Mutating a minibinder against a GIY-YIG nuclease family protein

The target is a GIY-YIG nuclease family protein.

Target sequence: MRFLRMEGPYNLNSETLKAKVTLTSPGNYAIGRESEKGKFLVGYIGRSDSDVRARLESWISKTKWTHFKFSYAASPQAAFEKECDNFHDFDPPDNFTHPERPEGTNWSCPCCKIFG

Starting binder: MSPEFRELAEKILKKGISLGITPGFSDATLEREVKRIAEKDFKVKLSESEVKEIVEFIKENYERMLSKLEDSN

Predicted starting complex, target first:
């Protein structure tokens, strides 16, 4: 069984983002759609190191996915590590490359050895 | 099917799910969508037999892939 451990799903639009994602914070997100069984199909996963709402706002004009889930992260490193977990767990159709760490960090992926 | 071809078939199925494609579509529609996805998203031109093989793969593996992409919450 696979768990995002996120809030949602919610409709991906500005009104809903303002209503549901009220803090300016690092965080994780998934965009996707509802399946026929009423579950959330994960289409793409990501993070923001500073403002997960702003990051989700930027997707509205760029994606055909209709819904989102999100969670706040305690730090940018926590968001990176969770993004790695989500990437490896779901292998989403629209994620083509492994999550990147910020330049100058020594962060490692908790799931693989891509950074050593 | 070869490991490499199976990997492509899995990617096409995943992309198809993202686009709302289901096994309930006609064979003709599934073949057209498989061909389009392979060319547009993966830059692969499939033979007629490869397209039909992937359509069969979709029918056999749709529920498994759907479950793999679903959040369990």

All structures and mutation outcomes here come from computer predictions, not measurements.

Problem: Binder Ser72, in the C-terminal tail, lies against target Met1 and Phe3 and hydrogen-bonds to the backbone of target Arg2. What does p.Ser72Asn do?

Solution: It is predicted to be helpful, and the mutant becomes the template, the design on which further mutations are made. Asn72 keeps these contacts and adds a hydrogen bond to target Lys39, probably through the amide's longer reach.

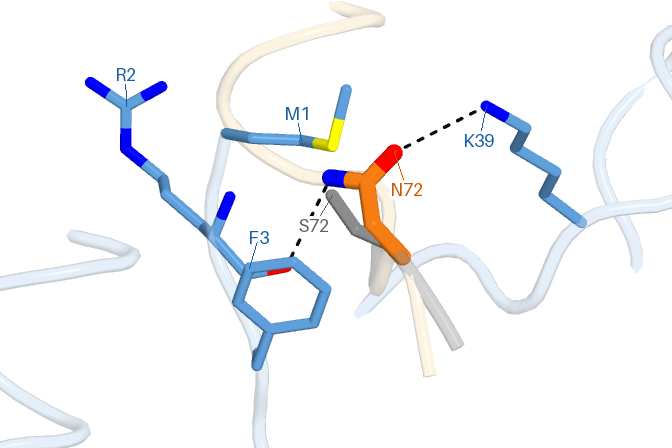
The p.Ser72Asn site, with the old side chain gray, the new one orange, and target Met1, Arg2, Phe3 and Lys39 blue. The close-ups each come from a single predicted structure, whose polar contacts are dashed; the text goes by what most predictions agree on, which may be fewer bonds.

Problem: Binder Tyr62, in helix 3, rests against target Glu36. How does p.Tyr62Arg fare?

Solution: The mutant underperforms in silico and is dropped. Despite its complementary charge, Arg62 finds no stable partner, and binder Glu70 loses touch with target Ser35. The ring may provide packing that a flexible arginine cannot.

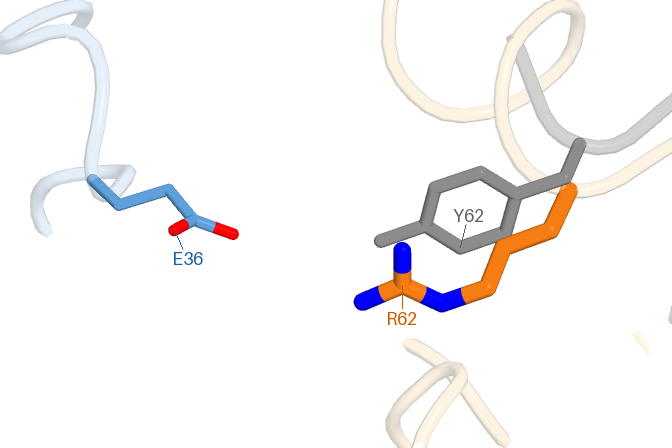
The p.Tyr62Arg site beside target Glu36.

Problem: Binder Ser67, in helix 3, only grazes target Arg2 and Lys37. What follows from p.Ser67Asp?

Solution: The mutation is predicted to be harmless but offers no gain, so the template stands. Asp67 and binder Glu70 both form salt bridges with target Lys37, which may only repay the cost of taking these charges away from water.

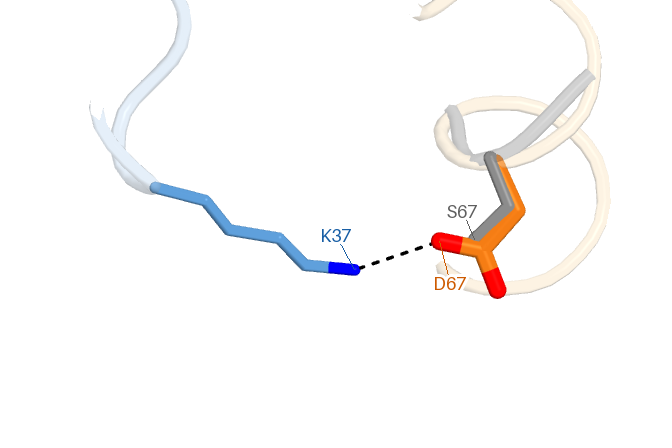
The p.Ser67Asp site beside target Lys37.

Problem: In the binder's tail, Asp71 packs against target Leu4, Phe40 and Phe90, hydrogen-bonds to the backbones of the first two, and forms a salt bridge with target Lys69. What about p.Asp71Phe?

Solution: This mutant is predicted to bind far worse and is discarded. It cannot be placed reliably on the target, so its contacts are unknown. A bulky, uncharged ring presumably fits poorly where a small carboxylate makes several polar links.

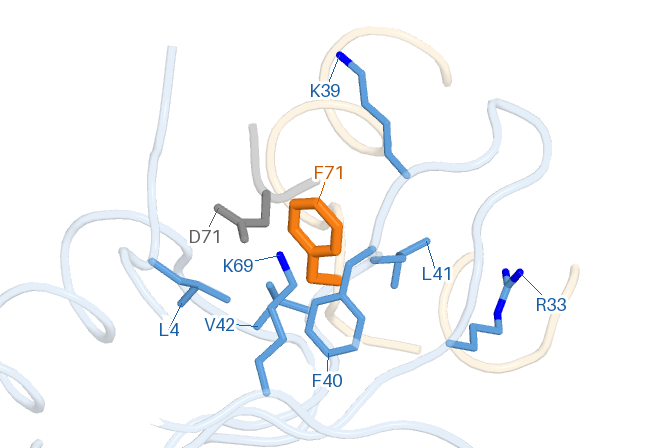
The p.Asp71Phe mutant laid onto the template's pose, with target Leu4, Phe40, Lys69 and nearby residues.

Problem: Binder Asn72 touches target Met1 and Phe3 and hydrogen-bonds to target Arg2 and Lys39. How does p.Asn72Trp compare?

Solution: It is predicted to be harmful, and Asn72 stays. Tryptophan packs against target Met1, Phe3 and Lys39 and preserves the backbone pairing with Arg2, but both side-chain hydrogen bonds disappear. Extra surface apparently cannot replace them.

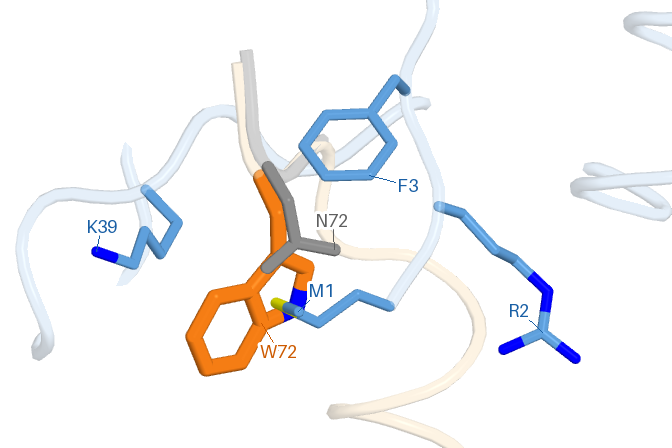
The p.Asn72Trp site with target Met1, Arg2, Phe3 and Lys39.

Problem: Binder Glu70, in the tail, hydrogen-bonds to target Ser35 and lies against it and target Lys39. What is the effect of p.Glu70Asp?

Solution: The mutant is predicted to bind worse and is set aside. Asp70 still bonds to Ser35 and touches Lys39, and binder Ser67 gains a hydrogen bond to target Lys37. The shorter side chain loses its packing against Ser35, which may account for the decline.

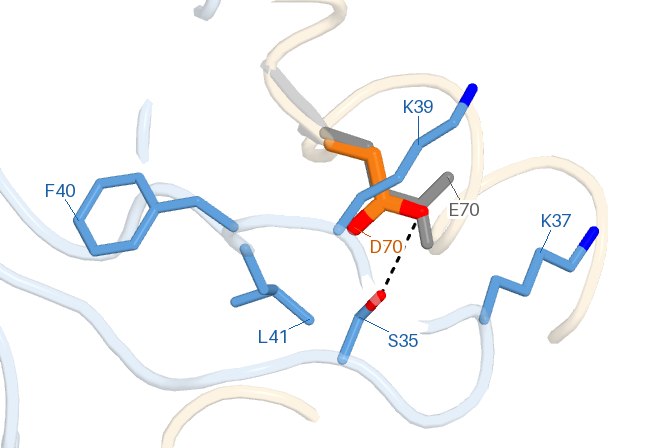
The p.Glu70Asp site with target Ser35, Lys37, Lys39, Phe40 and Leu41.

Problem: With binder Glu70 still against target Ser35 and Lys39, what does p.Glu70Leu do?

Solution: This mutant outperforms the template in silico and replaces it. Leu70 gives up the hydrogen bond and settles against target Lys39 and Leu41. A leucine and the hydrocarbon stem of a lysine offer a greasy surface, so nonpolar packing seems to matter more here than that bond.

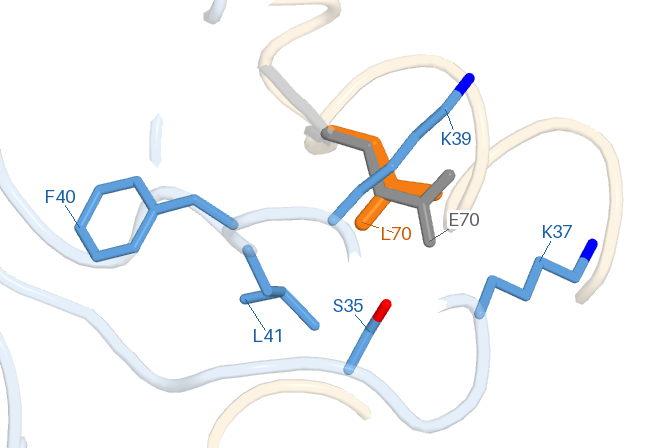
The p.Glu70Leu site with target Ser35, Lys37, Lys39, Phe40 and Leu41.

Problem: The binder's terminal Asn73 makes only glancing contact with target Phe3, Met6 and Lys69. What comes of p.Asn73Asp?

Solution: The mutation is predicted to be helpful and is kept. Asp73 hydrogen-bonds to the backbones of target Arg5 and Met6, packs against Arg5 and forms a salt bridge with Lys69. The added charge probably anchors a loose chain end.

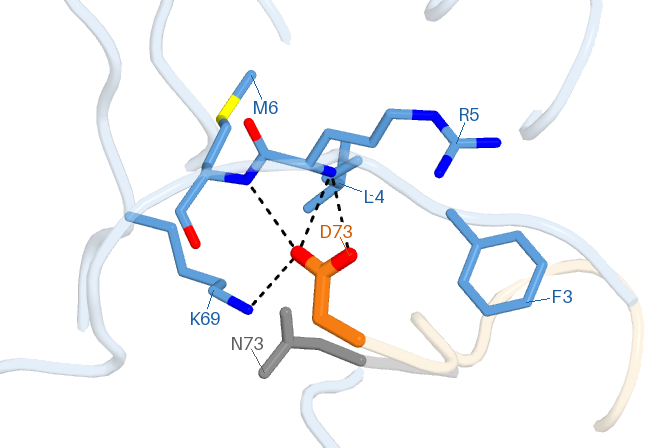
The p.Asn73Asp site with target Phe3, Leu4, Arg5, Met6 and Lys69.

Problem: In helix 1, binder Lys14 makes a salt bridge and a hydrogen bond with target Asp91 and touches target Pro93, while binder Lys15 pairs with target Asp94. How does p.Lys14Asn + p.Lys15Arg fare?

Solution: The pair is predicted to be very harmful and is rejected. Asn14 keeps the hydrogen bond and packing but loses the salt bridge. Arg15 still pairs with Asp94 and reaches target Phe96, yet lies near the positive target Lys64. Binder Ile17 also loses its backbone bond to target Arg33. Lost attraction and new repulsion could both contribute, and neither mutation can be blamed alone.

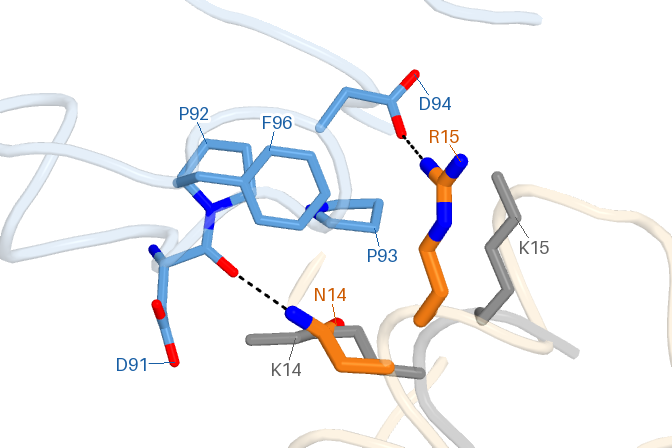
The p.Lys14Asn + p.Lys15Arg sites with target Asp91, Pro92, Pro93, Asp94 and Phe96.

Problem: The template now carries Leu70 and Asp73, and its Ser67 just brushes target Arg2. What does p.Ser67Asp do in this setting?

Solution: The mutant is predicted to bind about as well, and Ser67 stays. The salt bridge to target Lys37 forms again, and binder Leu70 also touches that lysine. A charge pair here seems to add little in either background.

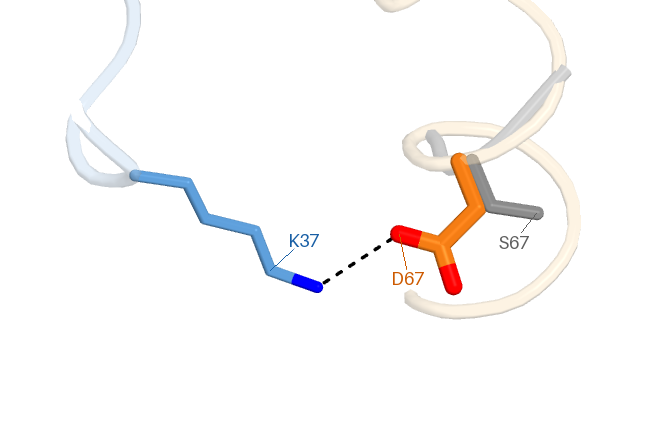
The p.Ser67Asp site in the updated template, beside target Lys37.

Problem: Binder Ser18, in helix 1, touches target Trp65 and Pro93, and binder Leu70 touches target Lys39 and Leu41. What happens with p.Ser18Tyr + p.Leu70Val?

Solution: The mutant underperforms in silico and is not kept. Tyr18 spreads over target Leu41, Val42, Trp65 and Pro93, with hydrogen bonds to target Arg33 and Val42, while Val70 adds target Phe40. However, binder Lys14 and Leu69 leave Pro93, and binder Lys15 loses its salt bridge. The large ring may displace its neighbours, though the shorter valine could also be responsible.

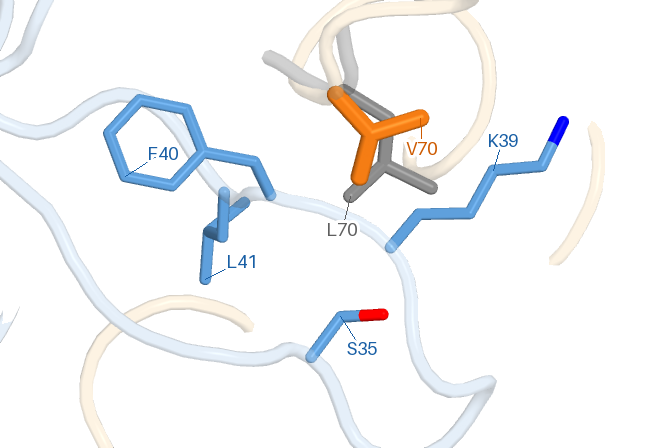
The p.Leu70Val site with target Ser35, Lys39, Phe40 and Leu41.

Problem: Binder Lys15 forms a salt bridge with target Asp94. How does p.Lys15Ile compare?

Solution: It is predicted to be harmless, with no advantage, so the template keeps lysine. Ile15 only skims target Pro93, suggesting that the bridge to Asp94 is dispensable.

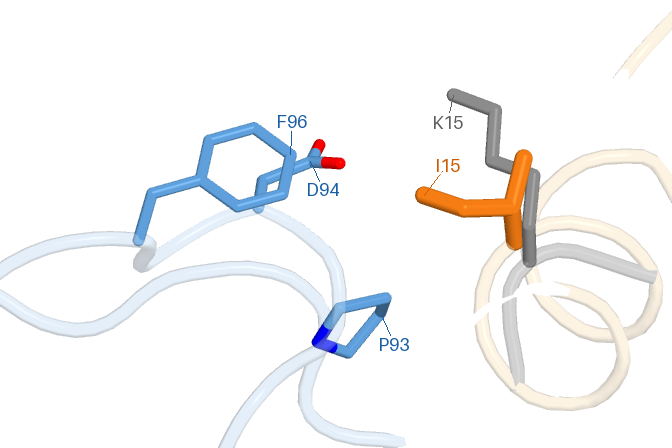
The p.Lys15Ile site with target Pro93, Asp94 and Phe96.

Problem: Binder Ile17, in helix 1, hydrogen-bonds through its backbone to target Arg33. What does p.Ile17Ser do?

Solution: The mutant is predicted to bind far worse and is dropped. Ser17 retains the bond, and the only loss is the link from binder Asn72 to target Lys39, so the contacts explain little. Isoleucine, which touches target Leu41 in an earlier template, may supply nonpolar bulk that holds the binder in shape.

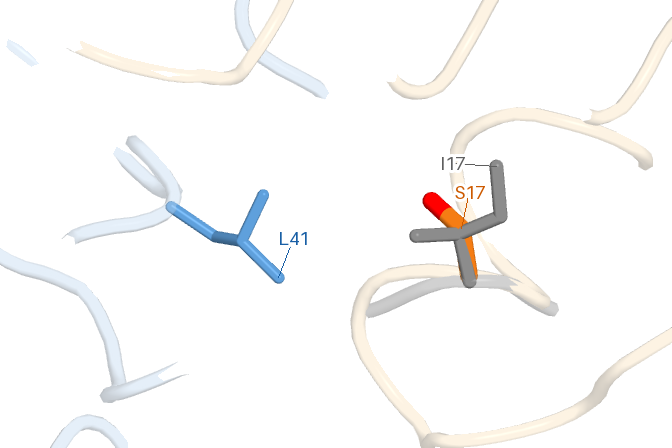
The p.Ile17Ser site beside target Leu41.

Problem: Binder Asp71 sits among target Leu4, Phe40, Lys69 and Phe90. What results from p.Asp71Glu, which adds one methylene group?

Solution: It is predicted to be very harmful, and aspartate stays. Glu71 keeps the salt bridge and hydrogen bonds but stops packing against Phe40. Binder Asn72 loses a bond to target Arg2 and contact with target Phe3, and binder Asp73 loses its bond to target Arg5. The extra length probably shifts the tail.

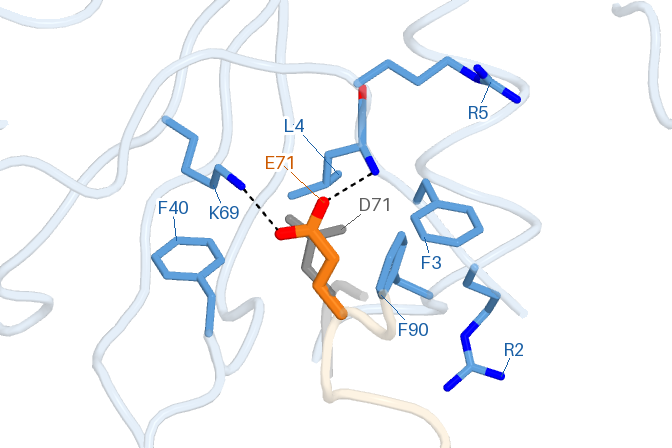
The p.Asp71Glu site with target Arg2 through Arg5, Phe40, Lys69 and Phe90.

Problem: In helix 1, binder Ser18 rests on target Trp65 and Pro93, while binder Leu19 has no lasting target contact. What about p.Ser18Gly + p.Leu19Asp?

Solution: The mutant outperforms in silico and becomes the template. Asp19 forms a salt bridge with target Lys64, while Gly18 makes only faint contacts. The new charge pair is a plausible cause, but glycine may also make room, and the two effects are not separated.

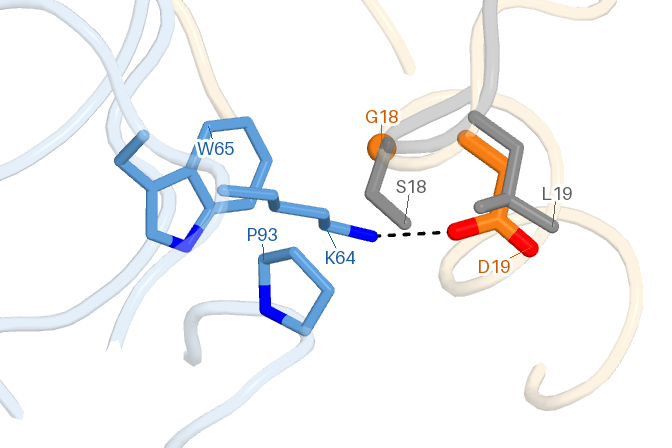
The p.Ser18Gly + p.Leu19Asp sites with target Lys64, Trp65 and Pro93.

Problem: Binder Asp41, in helix 2, has no consistent target partner, and binder Glu63, in helix 3, pairs with target Lys37. How does p.Asp41Thr + p.Glu63Asp fare?

Solution: Together they are predicted to be helpful, and both are carried forward. Thr41 packs against target Phe96, Asp63 loses the salt bridge, and the backbone of binder Gly18 bonds to target Arg33. Threonine may suit an aromatic neighbour better than a carboxylate does, though neither mutation is tested alone.

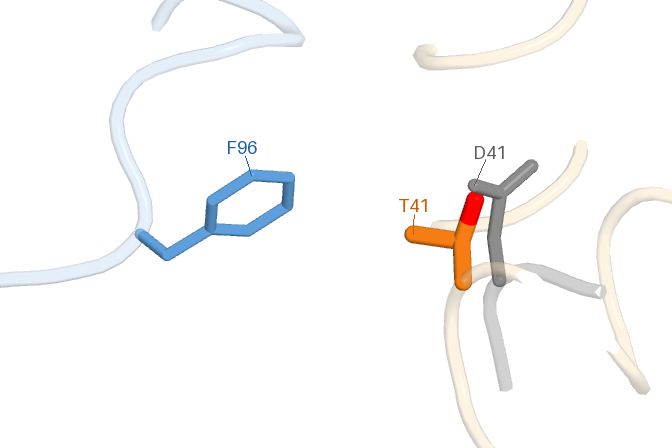
The p.Asp41Thr site beside target Phe96.

Problem: Binder Leu66, in helix 3, leans on target Lys37. What is the effect of p.Leu66Trp?

Solution: The mutant underperforms by a wide margin in silico, so Leu66 stays. Trp66 lies against target Ser35 and Leu41 instead. Binder Lys68 and Leu69 gain contacts, but binder Leu70 loses target Lys37 and binder Asn72 loses target Lys39. The bulky ring may push the tail out of its preferred position.

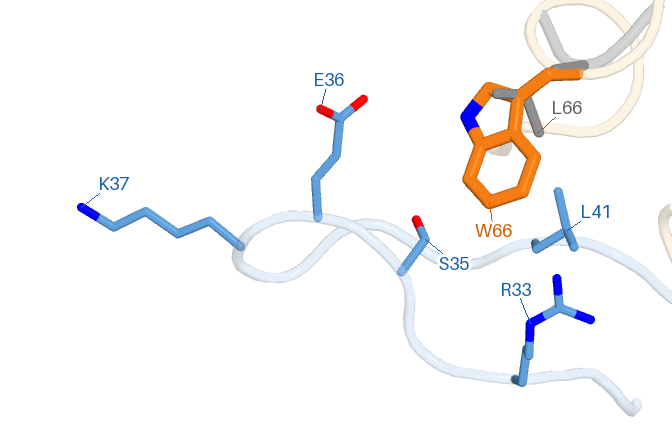
The p.Leu66Trp site with target Arg33, Ser35, Glu36, Lys37 and Leu41.

Problem: In the current template, binder Asp71 still contacts target Leu4, Phe40, Lys69 and Phe90. What does p.Asp71Glu do here?

Solution: The mutant is predicted to bind worse and is rejected. Glu71 again keeps its polar links but loses packing against Phe40. Binder Ser67 and Lys68 gain backbone bonds to target Arg2, while binder Leu66 and Leu70 leave target Lys37. Length, as well as charge, appears to matter at this site.

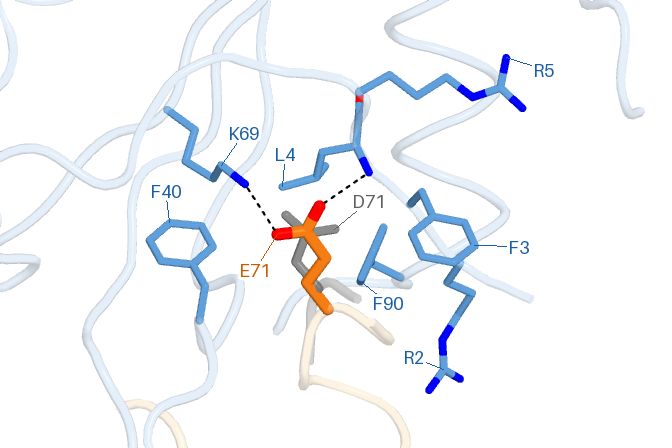
The p.Asp71Glu site in the current template, with target Arg2 through Arg5, Phe40, Lys69 and Phe90.

The best design overall carries p.Ser18Gly + p.Leu19Asp + p.Asp41Thr + p.Glu63Asp + p.Glu70Leu + p.Ser72Asn + p.Asn73Asp. It is predicted to bind far better than the starting binder, with a confidently modelled interface.

Final binder: MSPEFRELAEKILKKGIGDGITPGFSDATLEREVKRIAEKTFKVKLSESEVKEIVEFIKENYDRMLSKLLDND

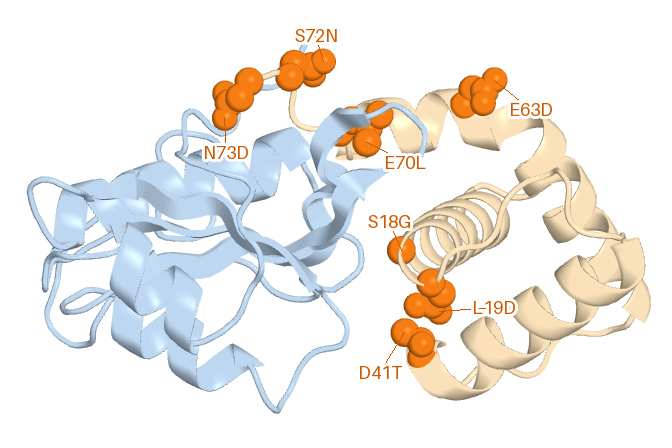
The final complex, with the target pale blue, the binder pale orange and the mutated side chains as orange spheres.

Against this target, the predictions favor a closely fitted binder tail, with Leu69, Asp71 and Asn72 pairing backbone to backbone with target Val42, Phe40 and Arg2. They favor nonpolar leucine at binder position 70, short acidic side chains at 71 and 73 near target Lys69, and a small hydrogen-bonding amide at 72.

On the binder's helices, they favor keeping aliphatic Ile17 and Leu66, and probably a positive Lys14 facing target Asp91. Gly18 with Asp19 near target Lys64, and Thr41 against target Phe96, have support only from paired mutations. Salt bridges from binder positions 15 and 67 appear optional. The predictions disfavor glutamate at 71, aspartate at 70, serine at 17, arginine in place of Tyr62, and large aromatic rings at 66, 71 or 72.